# Fitting a nanobody to a Nostoc dienelactone hydrolase family protein

A site that mixes charged, polar and greasy groups poses a chemical problem: covering hydrocarbon is favorable, but every polar group stripped of water needs a new partner. Here the site spans helices, strands and loops of a dienelactone hydrolase family protein from Nostoc, and the binder is a 124-residue nanobody.

Target sequence: MASPNSTGKVGSVGFCLGGKLAYFMAIRTDADANVSYYGVDIDKNLGEATKIQKPLILHLGENDEFVSPTAQASIQQGMKDNPLVTIYRYEGVSHGFNRVGSSAYRQEAAELARDRTLAFLKQHLGSGVKV

Starting nanobody: QVQLVESGGGLVQAGDSLRLACAASGIIFRFYAMGWFRQAPGKEREYIARIPSGGSRTYYADSVKGRYTISRDNAKNTAYLQMNSLKPEDTANYYCAASKQQFDSSDASWYDYWGQGTQVTVSS

All structures and binding outcomes are computed predictions, not measurements. Numbering runs sequentially along each chain and follows no antibody scheme. Target residues are labeled as such, and all others belong to the nanobody, whose binding loops are CDR1, CDR2 and CDR3.

## Trial 1: R50→K + Y59→K + Q102→W + F103→K

Two CDR2 residues become lysine, while CDR3 takes a tryptophan and a lysine. The starting design has no reliable placement on the target, so the old contacts are unknown. Following these swaps, the complex shows impaired predicted binding. Placement remains uncertain, leaving no contacts to explain the decline. The start remains the running best.

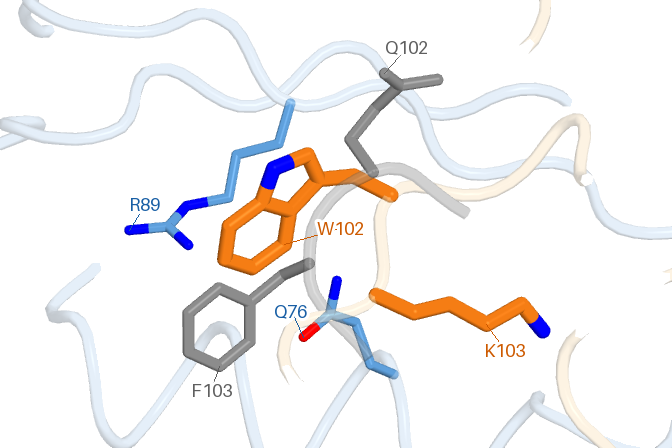
Q102→W + F103→K near target Q76 and R89, with the old binder laid onto the new pose, old side chains gray, new ones orange and target residues blue. In every panel, a dashed line is a polar contact in that particular model; only those that persist from model to model count as bonds in the text.

## Trial 2: G54→L

A CDR2 glycine with no assignable contacts becomes leucine. Here's the takeaway: predicted binding improves greatly. The nanobody now settles into a defined position, with L54 against target A109 and L112. Leucine probably anchors the loop by covering this nonpolar patch of helix, which glycine has no side chain to reach. G54→L enters the running best.

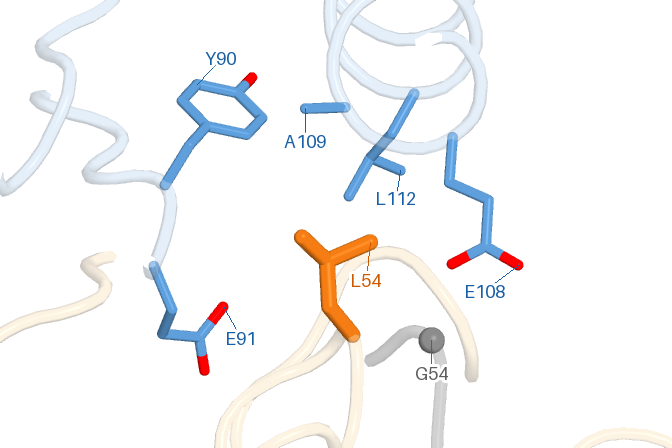
G54→L with target Y90, E91, E108, A109 and L112.

## Trial 3: L54→A

The leucine resting on target A109 and L112 is cut back to alanine. The predicted change in binding is a large decrease. The defined placement disappears, suggesting that a methyl group is too short to cover the patch. L54 stays.

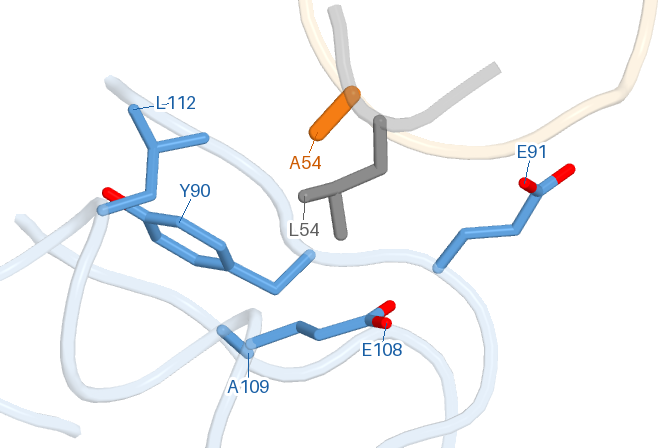
L54→A with target Y90, E91, E108, A109 and L112.

## Trial 4: F103→W

F103 in CDR3, which lies against target Q76, I87 and R89, becomes a larger aromatic. Our model estimates that binding is essentially unchanged. Tryptophan touches the same residues, so its extra area seems to add little. Q101 loses a hydrogen bond to the target V85 backbone, and D107 its salt bridge to target K80, with no evident net cost. The running best keeps F103.

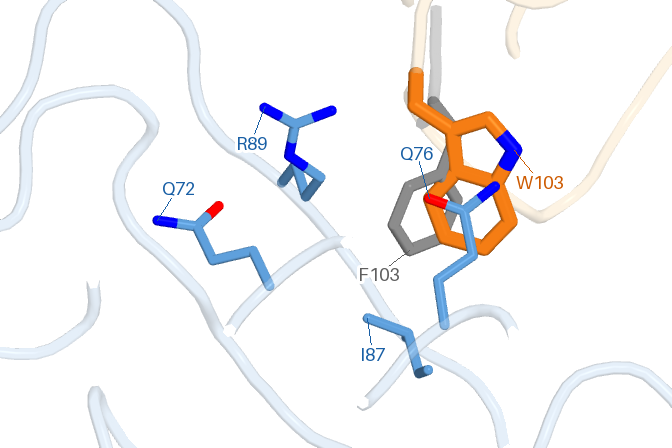
F103→W beside target Q72, Q76, I87 and R89.

## Trial 5: F31→K

Lysine replaces F31 in CDR1, which nestles against target L112, D115, R116 and A119 and hydrogen-bonds through its backbone to target R116. The computed verdict is a large loss. The nanobody can no longer be placed reliably. A flexible, charged chain is probably a poor substitute for a flat ring on this helix face, even with an aspartate nearby. F31 stays.

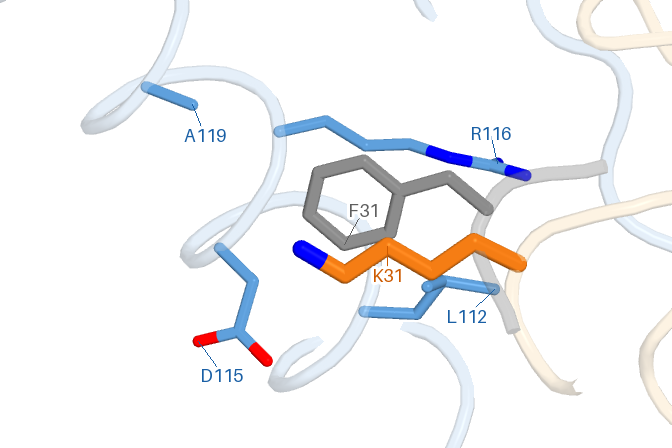
F31→K beside target L112, D115, R116 and A119.

## Trial 6: F103→T + S105→Q + S109→W + W110→Q

In CDR3, F103 touches target Q76, I87 and R89, and S105 has no steady partner. S109 hydrogen-bonds to target K80, and W110 covers target Q76 and K80. Following these swaps, the complex shows weaker predicted binding.

T103 hydrogen-bonds to target Q76, and Y59 to target E91, but Q105, W109 and Q110 hold no lasting contact and the D107 salt bridge goes. The new bonds may not repay the lost aromatic packing, though no swap is isolated. None is kept.

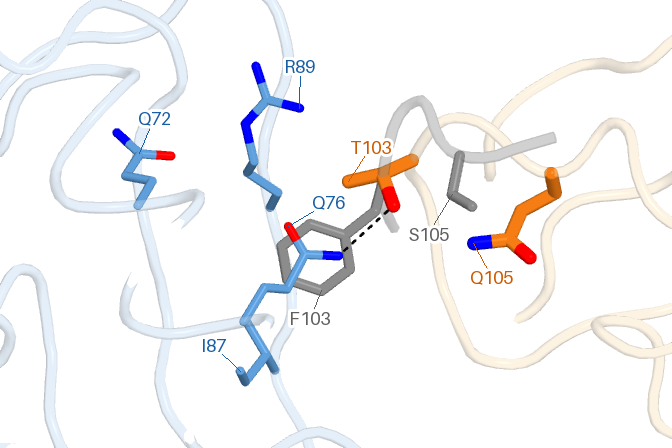
F103→T + S105→Q with target Q72, Q76, I87 and R89.

## Trial 7: D107→E

The CDR3 aspartate paired with target K80 grows by one methylene. The takeaway is that predicted binding holds steady. E107 finds no stable partner, and S109 also loses its hydrogen bond to target K80. These links appear to contribute little, perhaps because water competes for them. D107 stays.

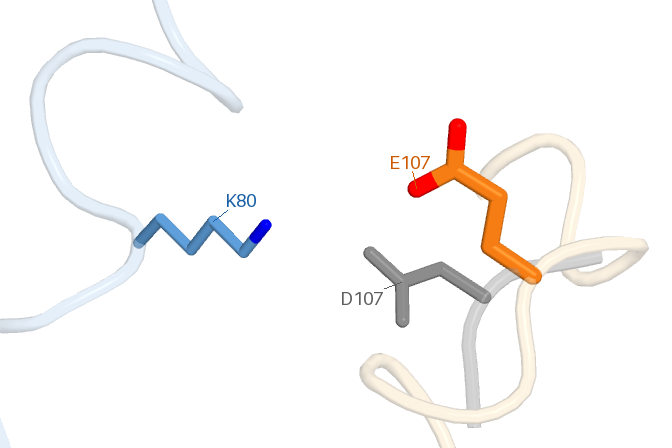
D107→E near target K80.

## Trial 8: P52→N + R57→T + K100→Y + Q102→R

In CDR2, P52 rests on target E91 and R57 forms a salt bridge with target E62. In CDR3, K100 touches target T86, and Q102 target Y88 and R89. Predicted binding registers a large decrease.

N52 hydrogen-bonds to target E91, and Y100 still meets target T86. R102 pairs with target E91 and bonds to the target R89 backbone, but sits near the positive target R116. The salt bridges from positions 57 and 107 vanish, and L54 leaves target A109. Repulsion and lost contacts plausibly outweigh the additions. The running best stands.

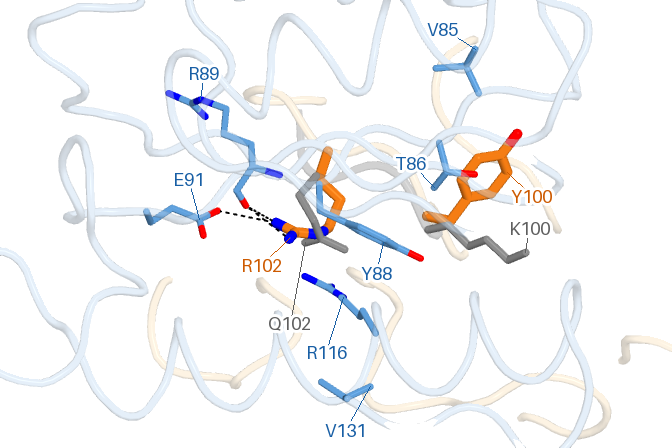
Q102→R + K100→Y with target T86, Y88, R89, E91 and R116.

## Trial 9: S53→L + S56→T + D104→N + S105→R

In CDR2, S53 hydrogen-bonds to target R116 and S56 grazes target E91. D104 and S105 in CDR3 have no steady partners. Our model estimates that the swaps sharply diminish binding. No dependable placement remains, so the cause is unclear. Crowding by L53 and a more positive CDR3 are both candidates. The set is dropped.

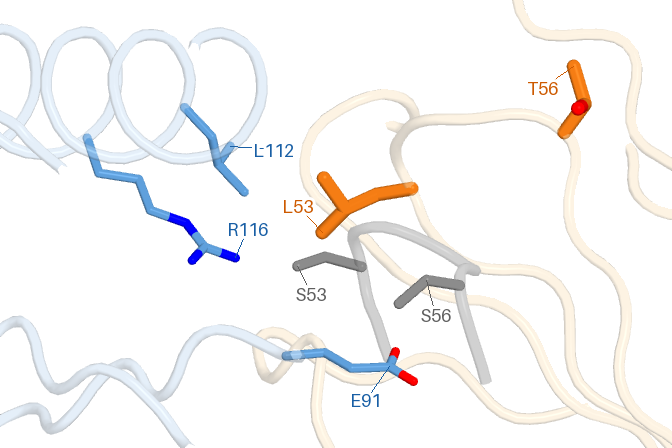
S53→L + S56→T near target E91, L112 and R116.

## Trial 10: A33→E + K100→H + Q101→N + Q102→S

A33 in CDR1 has no steady contact. K100 and Q101 touch target T86, Q101 also bonds to the target V85 backbone, and Q102 lies against target Y88 and R89. The computed verdict is a gain.

H100 and N101 still touch target T86, and N101 now bonds to the target I87 backbone. S102 retains the old packing and bonds to the target R89 backbone, while its own backbone bonds to target Q76 and the target I87 backbone. E33 has no steady partner. Shorter side chains may let CDR3 approach the target strand closely enough to satisfy its backbone groups, although no single swap can be credited. All four enter the running best.

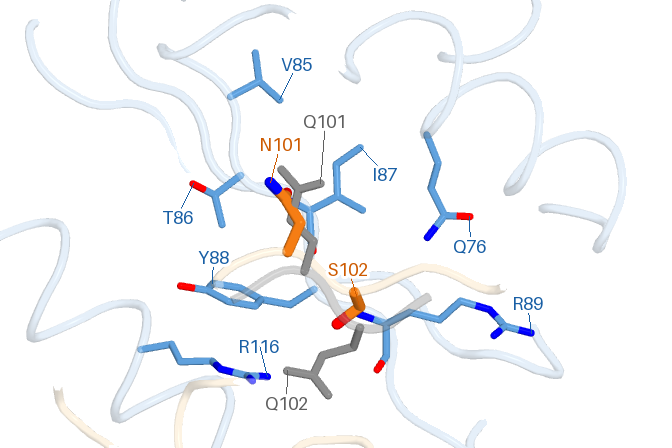
Q102→S + Q101→N with target Q76, V85, T86, I87, Y88 and R89.

## Trial 11: F31→I

The ring spanning target L112, D115, R116 and A119 becomes a branched aliphatic chain. Following the swap, the complex shows impaired predicted binding. I31 keeps the backbone hydrogen bond but misses target A119. R30 and P52 lose packing, while S53 and H100 gain contacts. Hydrophobicity alone seems insufficient without the ring's reach. F31 stays.

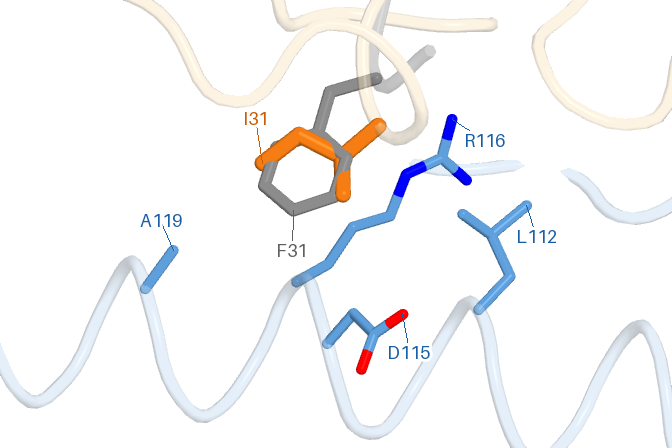
F31→I beside target L112, D115, R116 and A119.

## Trial 12: S53→N

The serine hydrogen-bonded to target R116 becomes a larger amide. Here's the takeaway: predicted binding deteriorates sharply. N53 keeps that bond and adds contact with target L112, but L54 loses target A109. The extra bulk may push the neighboring leucine out of position. The swap is dropped.

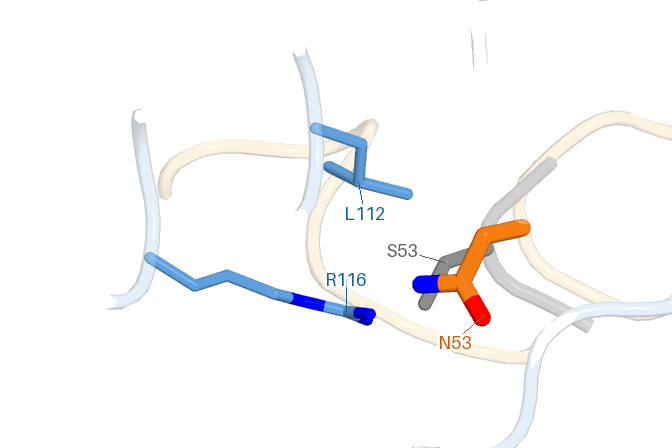
S53→N near target L112 and R116.

## Trial 13: F31→H

The phenyl ring on target L112, D115, R116 and A119 becomes a smaller, polar imidazole. The expected change in binding is a decrease. H31 keeps the charged neighbors and the backbone bond but loses target L112 and A119. These are the nonpolar partners, suggesting that the ring needs to be hydrophobic as well as flat. F31 stays.

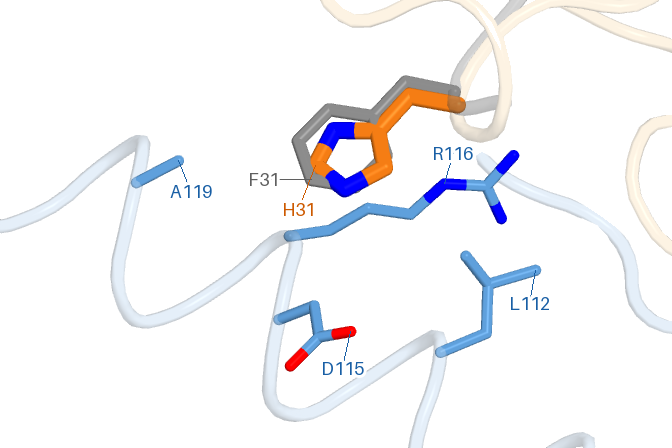
F31→H beside target L112, D115, R116 and A119.

## Trial 14: L54→S + H100→K + S102→N + W110→Y

L54 currently covers target E108, A109 and L112, and H100 touches target T86. S102 bonds along the target strand, and W110 rests on target Q76 and K80. Our model estimates that the swaps diminish binding.

S54 only brushes target E91, and N102 only brushes target Q76. K100 and Y110 preserve their predecessors' packing, with Y110 adding a hydrogen bond to target Q77. Losing the leucine anchor and the strand bonds is the likeliest cost. The running best stands.

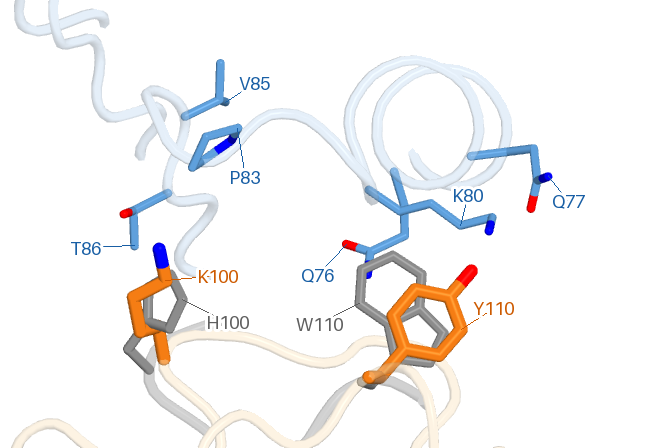
W110→Y + H100→K with target Q76, Q77, K80 and T86.

## Trial 15: S56→D

S56, in light contact with target E91, becomes aspartate. The verdict is a predicted loss. D56 places its carboxylate close to that of target E91, so repulsion is the likely cause. S56 stays.

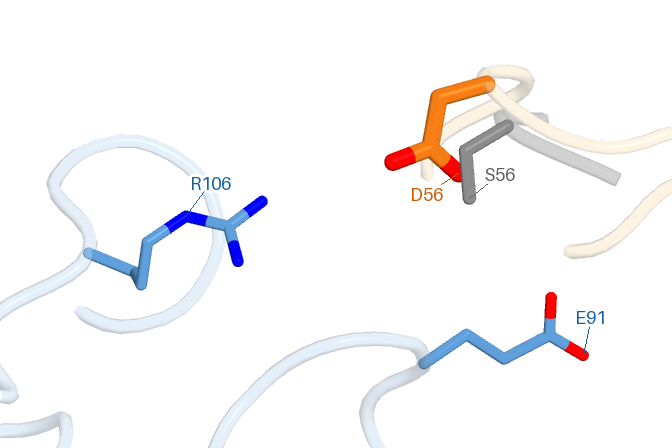
S56→D with target E91 and R106.

## Trial 16: R30→H + F31→W + Y59→F + S102→T

R30 in CDR1 forms a salt bridge with target D115, beside F31 on the helix. Y59 skims target E91, and S102 bonds along the target strand. Following these swaps, the complex shows greatly impaired predicted binding.

W31 preserves the phenylalanine's contacts, but H30 loses the salt bridge, and F59 and T102 hold no steady contact. L54 slips from target E108, and R57 from target E91. The lost bridge and strand bonds are plausible causes, while tryptophan's own effect is unresolved. Nothing is kept.

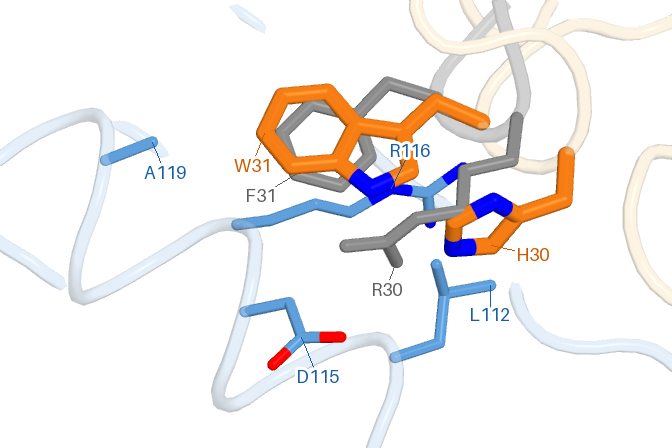
F31→W + R30→H beside target L112, D115, R116 and A119.

## Trial 17: P52→F + R57→K + S102→F + F103→E

P52 and R57 lie against target E91, with R57 also paired to target E62. S102 bonds to the target strand, and F103 now only grazes target Q76. The computed change in binding is a steep decrease. No reliable placement survives to explain it, though phenyl rings may be too bulky for positions 52 and 102. The running best stands.

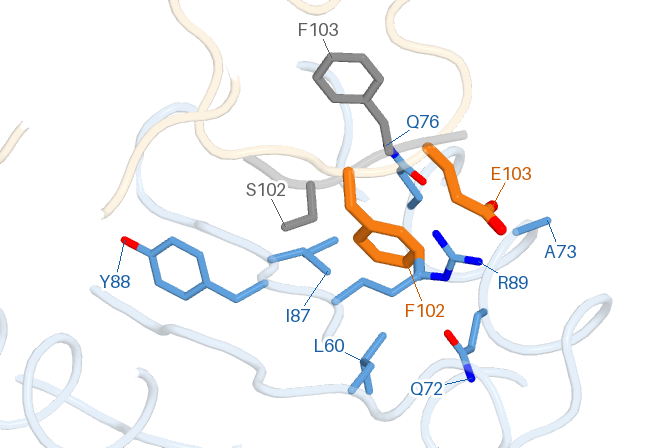
S102→F + F103→E with target Q76, I87, Y88 and R89.

## Trial 18: S53→A

S53, hydrogen-bonded to target R116, loses its hydroxyl. Our model estimates that the swap boosts binding. A53 makes only glancing contact with target L112 and R116, so direct contacts do not explain the gain. The hydroxyl may have cost more to desolvate than its bond returned, and a small residue may leave L54 room to settle, consistent with the asparagine and leucine results. S53→A is kept.

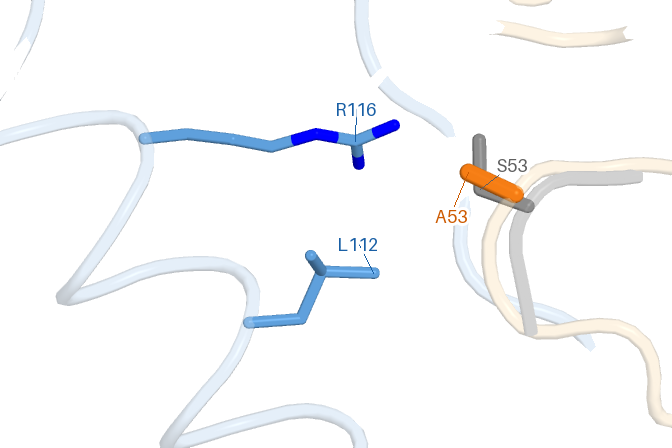
S53→A near target L112 and R116.

## What this target wants from a binder

The overall best design carries A33→E + S53→A + G54→L + K100→H + Q101→N + Q102→S. It has a confidently modelled interface and is predicted to bind far better than the start.

Final nanobody: QVQLVESGGGLVQAGDSLRLACAASGIIFRFYEMGWFRQAPGKEREYIARIPALGSRTYYADSVKGRYTISRDNAKNTAYLQMNSLKPEDTANYYCAASHNSFDSSDASWYDYWGQGTQVTVSS

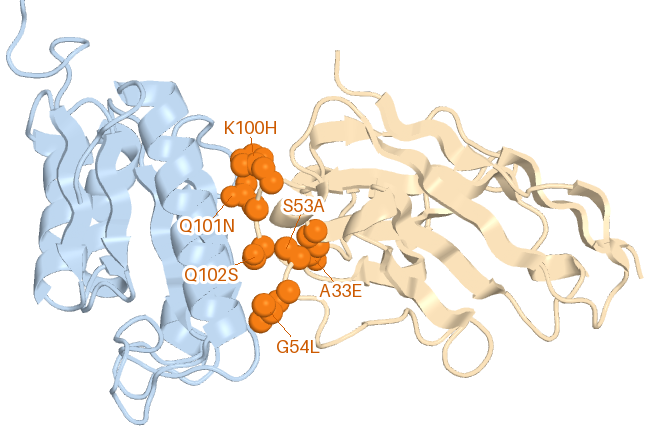
The final complex, with the target pale blue, the binder pale orange and side chains that differ from the start as orange spheres.

The predictions favor two hydrophobic anchors on the target helix, both supported by single swaps: leucine at 54 over target A109 and L112, and phenylalanine at 31 reaching from target L112 to A119. Position 53 fares best small and nonpolar.

They also favor short polar residues at 101 and 102, bonded to the target backbone at I87 and R89, although that evidence comes from combined swaps. The same caution applies to keeping R30 and R57 opposite target D115 and E62, and an aromatic at 110 over target Q76 and K80. Tryptophan at 103 and glutamate at 107 are tolerated without benefit.

The predictions disfavor shrinking 54, putting a smaller or charged residue at 31, adding bulk at 53 and probably 102, and placing an acid at 56 beside target E91. Extra hydrogen bonds are not expected to make up for a displaced anchor.